# Side-chain swaps in a nanobody against a DUF4412 protein

The target is a bacterial DUF4412 domain-containing protein.

Target sequence: MEYSADAVIETAEVSMKGRVHYTPTRERREMVMGAGGEKMQIITRQDKKVAWTLMPSEKMYMETSISQTKAKDDLSSYKIEQTVIGPETVNGVSTTKSKIIMTGPKGEKMGGFMWTTKENITVKMDAIAVDKKEKHRFKTELTNLKVGKQDPKLFEVPPGYQKMSIPGMFMPGR

Starting nanobody, numbered sequentially: QVQLQESGGGLVQPGGSLRLSCAASGTYLGFSYIGWYRQAPGKERELVASIMIFSPALYAESVEGRFTISRDNVKNTLYLQMNSLKPEDTAMYYCRDFFTNSWGQGTQVTVSS

A model of the two together, with the target as the first chain:
């Protein structure tokens, strides 16, 4: 399943906007990050086990090997319990709303709601964790969702970009 | 008011291990995009590892298989377990919250015999 959408990520401290292009093995995610309003673009190539972080204003990119640790204390090992609540239309898209409870390896709990399409695309998520009696909220939402084939060129480093040097190579300071 | 405080650096022999900690306040790490950077003298700062909820951890190629990033959401603390340390791992290590663009003050790791 392939799709594109505009995305919003909100926490108590941050509201960020971006865009996503998704395939099962390739993803392009764009968002505004850092001081000065620099746009960061991340291309993830699961098929090549790499991620590329693009810096368009410098015409450079960083390549990072992707690994998924299965080691102890890995947050990806959260246990997820999901209970279907029912259908709901979100931004003109038919979804199923579910309640989720995520339990971490040290017993920490997070809970909230997830709205997914029949294609298993998460269009909206609203999660809460409580820490020392403070509530912490995490929201994501997709708009302008378009399900369909993505242009393969979106998942390549654009022409003219130079790869950043990897540590351990001797280079004069600059 | 995000505050990040690194600890756990020190002097270690090649092949040794260290665990770095980054205690956070003013933000909840469980929902953050957060990671570790390092900077050796005279070199540019580089990403070492990062995590965000529902995504696989990302590691720099130079540390893959030797370092493990993790977090404890009860203590609101990020960790970097560093094994099989090499002299080229010598650097000041910083944690960074990408969503708020907040940095810690750093902790020094020195690998020498």
């Amino acid at each position: 399943m392939e799709y594109s959408a505009d995305a919003v990520i909100e926490t108590a401290e941050v509201s960020m906007k971006g865009r996503v292009h998704y395939t099962p093995t390739r993803e392009r995610r764009e968002m505004v990050m850092g001081a000065g309003g620099e746009k960061m673009q991340i291309i993830t190539r699961q098929d090549k086990k790499v991620a590329w972080t693009l810096m368009p204003s410098e015409k450079m990119y960083m390549e990072t090997s992707i690994s998924q640790t299965k080691a102890k204390d890995d947050l990806s090992s959260y246990k997820i319990e999901q209970t279907v609540i029912g259908p709901e239309t979100v931004n003109g898209v038919s979804t199923t709303k579910s309640k989720i409870i995520m339990t971490g390896p040290k017993g920490e709990k997070m809970g909230g709601f997830m709205w997914t399409t029949k294609e298993n695309i998460t269009v909206k998520m609203d999660a809460i964790a409580v820490d020392k009696k403070e509530k912490h909220r995490f929201k994501t939402e997709l708009t302008n969702l378009k399900v369909g084939k993505q242009d393969p060129k979106l998942f390549e480093v654009p022409p003219g970009y130079q790869k950043m040097s990897i540590p351990g190579m001797f280079m004069p300071g600059r | 008011q995000v505050q990040l405080q690194e600890s756990g650096g020190g002097l270690v022999q090649p092949g040794g291990s260290l665990r770095l900690s980054c205690a956070a306040s003013g933000t909840y790490l469980g929902f953050s995009y957060i990671g570790w950077y390092r900077q050796a003298p005279g070199k540019e700062r580089e990403l070492v590892a990062s995590i965000m909820i529902f995504s696989p951890a990302l590691y720099a190629e130079s540390v893959e298989g030797r370092f493990t990033i993790s977090r404890d959401n009860v203590k609101n603390t990020l960790y970097l377990q560093m094994n099989s340390l090499k002299p080229e791992d010598t650097a000041m290590y910083y944690c960074r919250d990408f969503f708020t663009n907040s940095w810690g003050q750093g902790t020094q790791v020195t690998v020498s015999s």

Structures and outcomes alike are computed predictions, with no laboratory measurement behind them.

## p.Gly30Arg and p.Phe31Glu

The CDR1 swaps p.Gly30Arg and p.Phe31Glu give a predicted loss against the parent sequence, meaning the best design so far. Gly30 has no stable contact, whereas Phe31 lies against target Met110, Ile128, Ala129, His136, Arg137 and Phe138. The mutant cannot be placed reliably. Charge probably suits this largely nonpolar patch poorly, though the swaps are not separated.

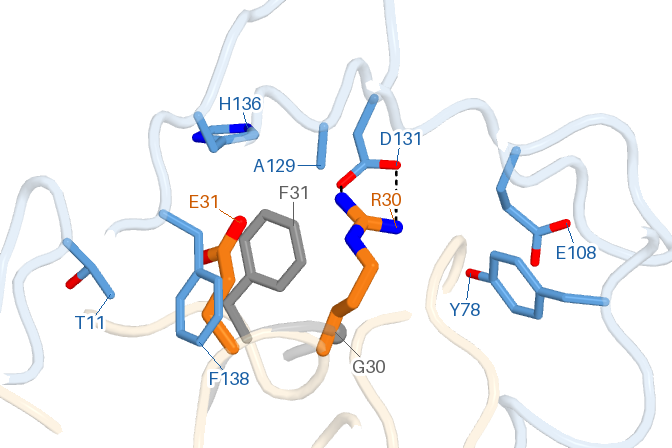
Swaps p.Gly30Arg and p.Phe31Glu near target Tyr78, Ala129, His136 and Phe138, with old side chains gray, new ones orange and target residues blue. The close-ups each come from a single predicted structure, whose polar contacts are dashed; the text goes by what most predictions agree on, which may be fewer bonds.

## p.Tyr28Met

With p.Tyr28Met in CDR1, predicted binding is weaker. Tyr28 rests on target Ala129 and His136, and the mutant has no dependable pose. A flexible methionine may be a poor substitute for the flat ring.

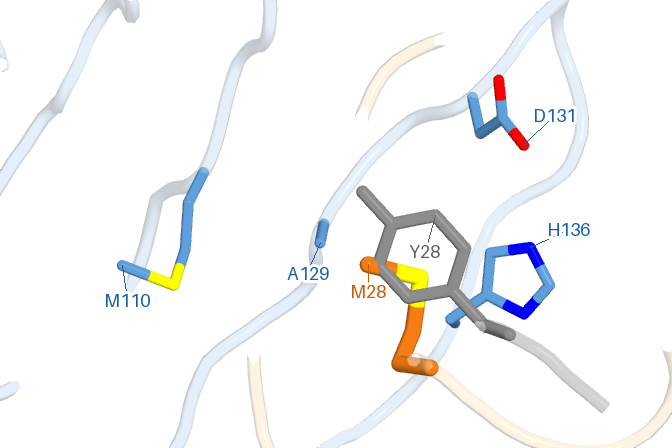
Swap p.Tyr28Met beside target Ala129, Asp131 and His136.

## p.Phe54Trp

The CDR2 mutant p.Phe54Trp ranks better. Tryptophan keeps the phenylalanine's contacts with target Met102 and Met125 and also reaches Phe138, while binder Ile53 leaves target Met110. The larger ring plausibly covers more hydrophobic surface. This mutant becomes the parent sequence.

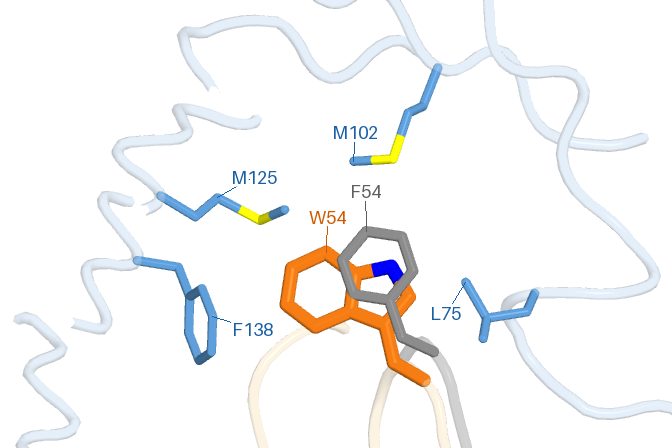
Swap p.Phe54Trp among target Leu75, Met102, Met125 and Phe138.

## p.Pro56Tyr and p.Leu58Met

Together, p.Pro56Tyr and p.Leu58Met in CDR2 are predicted to stabilize the complex. Pro56 contacts target Ile66, whereas Tyr56 spreads across Thr44, Gln46, Ile66, Gln68, Thr69 and Lys70. Met58 retains the leucine's contact with target Ala51 but not Ile66. The nanobody shifts, bringing its Met52 onto target Met31 and its Arg71 onto target Asp73. A ring with a polar tip may suit this mixed surface, but neither swap can be credited alone. Both enter the parent sequence.

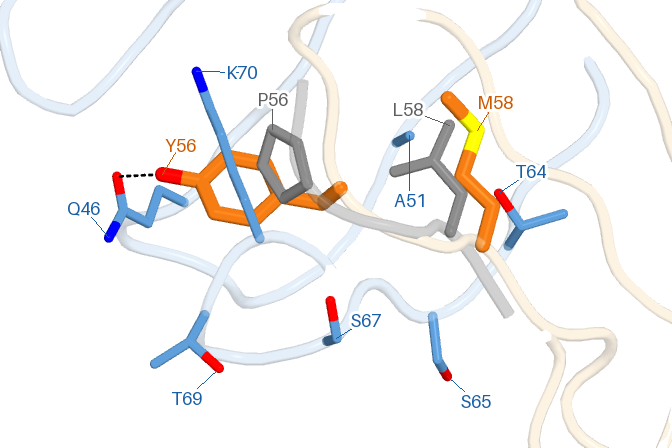
Swaps p.Pro56Tyr and p.Leu58Met near target Gln46, Ala51, Thr69 and Lys70.

## p.Tyr28Ile and p.Ser55Tyr

Combining p.Tyr28Ile with p.Ser55Tyr gives a large predicted loss. In the parent sequence, Tyr28 meets target Ala129, Asp131 and His136, while CDR2 Ser55 grazes target Lys70, Ala71 and Asp74. No reliable binding mode emerges. Losing the ring at 28, crowding at 55, or both could be responsible.

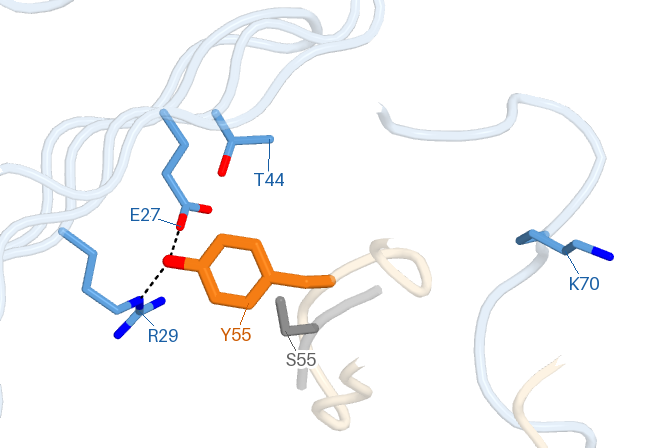
Swap p.Ser55Tyr near target Glu27, Arg29, Thr44 and Lys70.

## p.Met52Leu

The CDR2 mutant p.Met52Leu is expected to be a weaker binder. Met52 sits against target Met31, which leucine only brushes. Binder Tyr56 also loses target Thr44, although framework Glu46 gains target Pro167. Methionine's longer, unbranched chain appears to span the gap more easily.

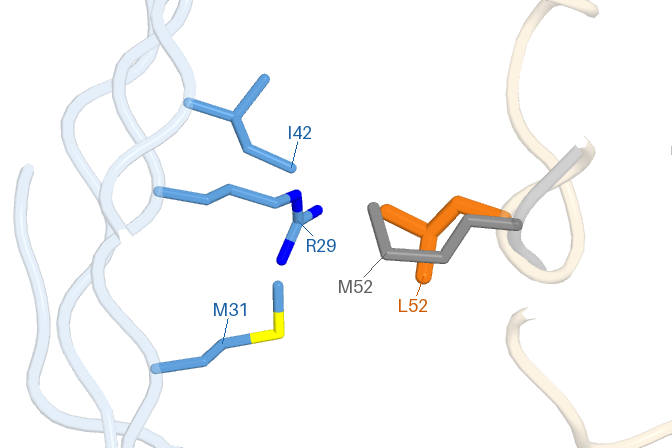
Swap p.Met52Leu beside target Arg29, Met31 and Ile42.

## p.Tyr56His

Predicted binding is much weaker with p.Tyr56His. Tyr56 bridges target Thr44, Gln46 and the segment from Ile66 to Lys70, while the histidine mutant has no trustworthy pose. A smaller, more polar ring apparently cannot do the same job.

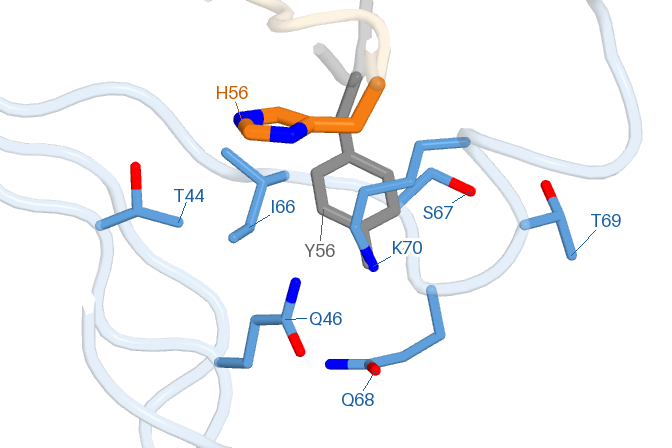
Swap p.Tyr56His near target Thr44, Gln46, Ile66 and Lys70.

## p.Tyr56Asp

The p.Tyr56Asp mutant ranks far worse. Its position on the target is uncertain, so no new contacts can be assigned. Aspartate could in principle pair with target Lys70, but it probably offers too little surface to replace the tyrosine's packing.

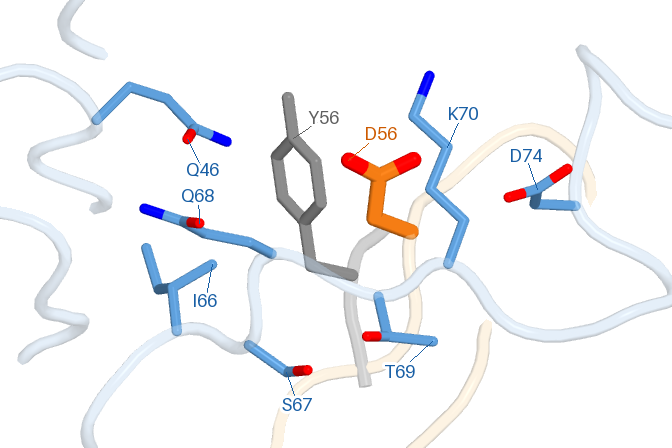
Swap p.Tyr56Asp near target Gln46, Ile66, Lys70 and Asp74.

## p.Phe98Asn

In CDR3, p.Phe98Asn is predicted to destabilize the complex severely. Phe98 makes only glancing contact with target Met33, yet the mutant cannot be docked with confidence. The contacts do not explain so large an effect; the ring may help shape the loop.

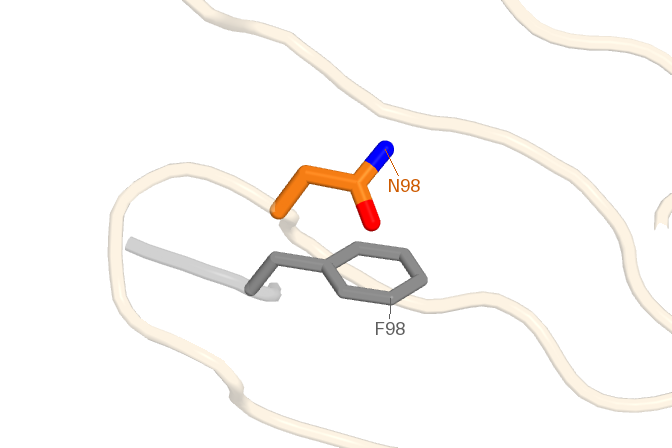
Swap p.Phe98Asn, with no target residue close enough to be drawn.

## p.Tyr28Phe and p.Ser55Thr

A large predicted loss follows p.Tyr28Phe with p.Ser55Thr. Phe28 keeps target Ala129 and His136 but trades Asp131 for Met110. Thr55 still skims target Lys70 and Ala71, though no longer Asp74.

The pose moves, and binder Phe31 gains target Ala127 and Ile128 while Trp54 regains target Met102. Binder Met52, Arg71 and Phe99 lose target Met31, Asp73 and Met33, respectively. Either the missing hydroxyl at 28 or the added methyl at 55 might upset the fit.

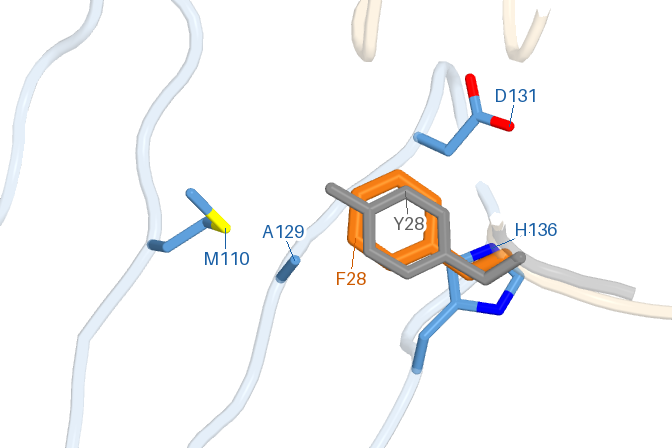
Swap p.Tyr28Phe beside target Met110, Ala129, Asp131 and His136.

## p.Tyr56Gly and p.Met58Ile

The mutant carrying p.Tyr56Gly and p.Met58Ile is expected to be a much weaker binder. Gly56 gives up the tyrosine's broad footprint and just grazes target Asp73, while residue 58 moves from target Ala51 to Ile66.

The repositioned nanobody forms new contacts with target Met31, Asp74 and Phe170. However, binder Leu47 leaves target Met62, Met52 leaves target Met31, and Ala57 loses its backbone hydrogen bond to target Ser67. Removal of the tyrosine is a likely cause, given the single swaps at 56, but Ile58 may contribute.

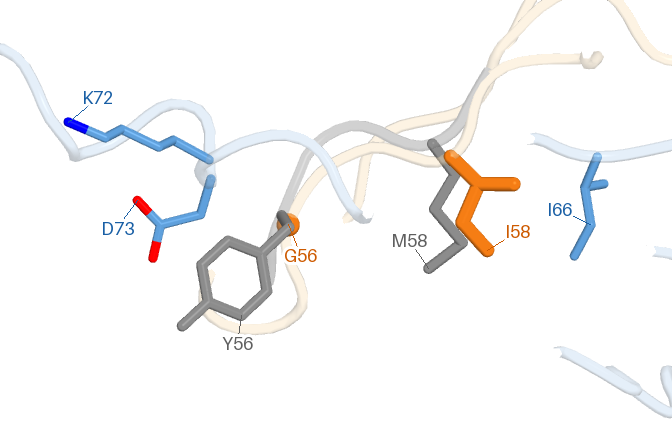
Swaps p.Tyr56Gly and p.Met58Ile near target Ile66, Lys72 and Asp73, with the old binder overlaid on the new pose.

## p.Tyr28Lys and p.Ser55Asn

With p.Tyr28Lys and p.Ser55Asn, the design ranks far worse. No credible pose remains, even though lysine might be expected to complement target Asp131, one of Tyr28's partners. Every mutant altering both 28 and 55 fares worse than p.Tyr28Met alone. This hints that the small serine matters, although position 55 is never changed by itself.

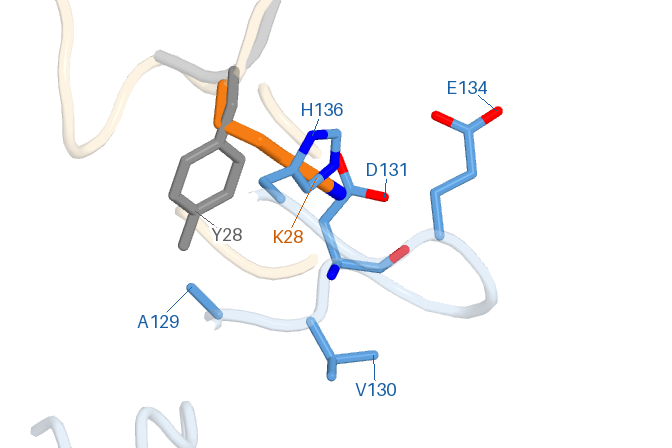
Swap p.Tyr28Lys near target Ala129, Asp131, Glu134 and His136, overlaid on the earlier design's pose.

## p.Tyr56Ser

The swap p.Tyr56Ser brings a steep predicted loss. Serine retains a hydroxyl but lacks the ring that lies against target Ile66 and its neighbours, and the mutant's placement is unresolved. Like the other replacements, it suggests that this site needs tyrosine's size and reach.

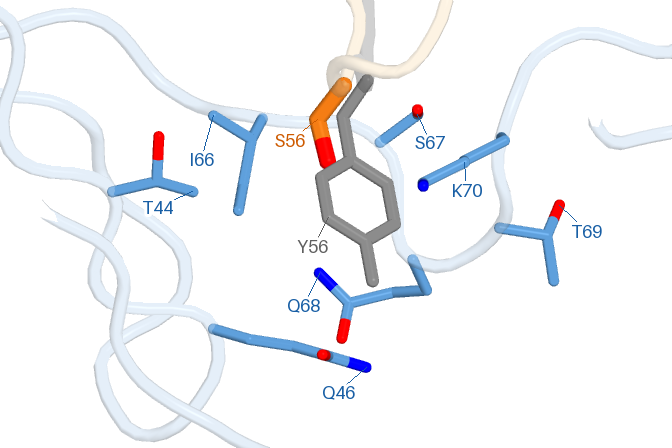
Swap p.Tyr56Ser near target Thr44, Gln46, Ile66 and Lys70, overlaid on the earlier design's pose.

## p.Phe31Tyr

For p.Phe31Tyr, predicted binding is far weaker. Phe31 nestles among target Thr11, Leu75, Met110, Ala129, His136 and Phe138, and the mutant yields no reliable complex. Only a hydroxyl is added, so the pocket may lack room or a hydrogen-bond partner for it. An aversion to polar groups would also fit the earlier Glu31 mutant.

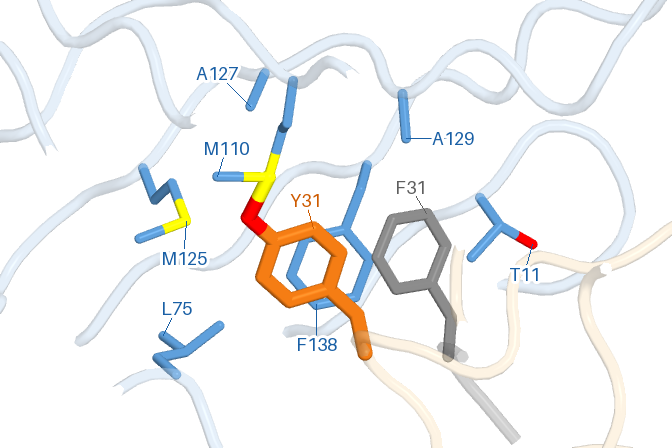
Swap p.Phe31Tyr among target Leu75, Met110, Ala129 and Phe138.

## p.Tyr33Trp and p.Ile53Tyr

The pair p.Tyr33Trp and p.Ile53Tyr ranks worse. In CDR1, Trp33 adds target Met31 and Met33 to the tyrosine's partners, Met40 and Ile42. In CDR2, Tyr53 keeps target Phe138 but exchanges Leu75 for Ile9. Meanwhile, binder Met52 loses target Met31 and Met58 loses target Ala51. The added bulk may displace useful neighbours, though either swap could be the cause.

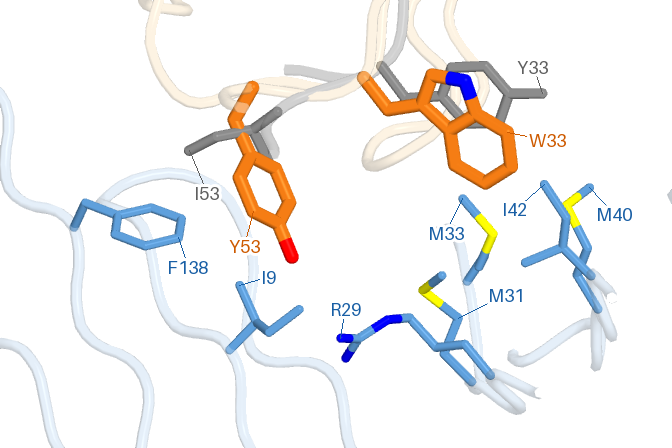
Swaps p.Tyr33Trp and p.Ile53Tyr near target Ile9, Met31, Met33, Met40 and Phe138.

## p.Gly30Leu

The CDR1 swap p.Gly30Leu gives a predicted gain. Gly30 scarcely reaches target Leu75, whereas leucine fits against Asp74, Leu75 and Tyr78. It probably fills vacant space with nonpolar surface. The swap joins the parent sequence.

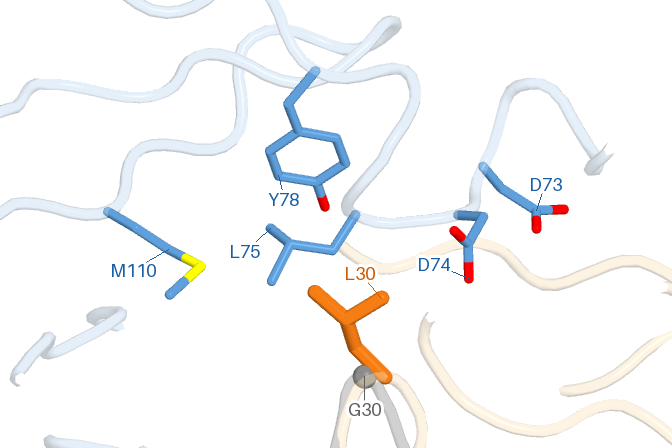
Swap p.Gly30Leu beside target Asp74, Leu75 and Tyr78.

## p.Leu30Lys

The swap p.Leu30Lys is predicted to destabilize the complex strongly. Leu30 lies on target Asp74, Leu75 and Tyr78, while the lysine mutant has no well-defined pose. Despite the nearby aspartate, the site seems to prefer hydrophobic packing to positive charge, consistent with the earlier mutant containing Arg30.

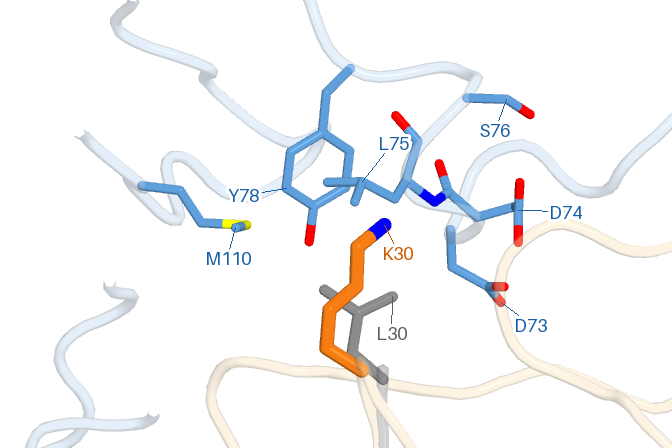
Swap p.Leu30Lys near target Asp74, Leu75 and Tyr78, overlaid on the earlier design's pose.

## The resulting design

The best design overall carries p.Gly30Leu, p.Phe54Trp, p.Pro56Tyr and p.Leu58Met. It ranks far better than the starting nanobody, and its interface is predicted with moderate confidence.

Final sequence: QVQLQESGGGLVQPGGSLRLSCAASGTYLLFSYIGWYRQAPGKERELVASIMIWSYAMYAESVEGRFTISRDNVKNTLYLQMNSLKPEDTAMYYCRDFFTNSWGQGTQVTVSS

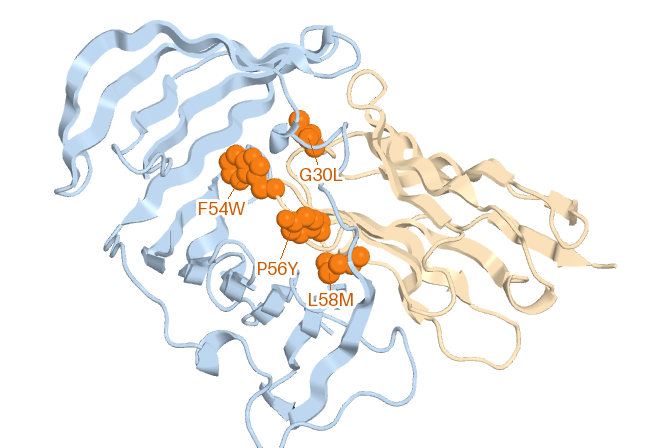
The whole final complex, with the target pale blue, the binder pale orange and side chains that differ from the start as orange spheres.

## What the predictions favor

The predictions favor nonpolar side chains over the target's hydrophobic surface. Binder position 30 suits leucine against target Leu75 and Tyr78, and position 31 suits phenylalanine against target Met110, Ala129 and Phe138. Position 54 suits tryptophan, which in the final model contacts target Leu75, Ser76, Met125, Phe138 and Thr140.

Tyrosine is favored at binder position 56, where it covers the target's Ile66 to Lys70 segment and hydrogen-bonds to Gln46, and at 28, against target Ala129 and His136. Binder Met52 reaches target Met31, and Phe98 finally rests on target Phe170 and Pro172. The separate value of Met58 remains unknown.

Polar contacts not probed by swaps complete the modelled interface. Binder Ala57 and Tyr59 form backbone hydrogen bonds with target Ser67 and Ser65. Framework Arg71 makes salt bridges with target Asp73 and Asp74, and framework Asp72 with target Lys106.

The predictions argue against positive charge at binder position 30, polar additions at 31, leucine at 52, smaller residues at 56 and asparagine at 98. Enlarging Ser55, Tyr33 or Ile53 also looks unfavorable, although that evidence comes only from paired swaps.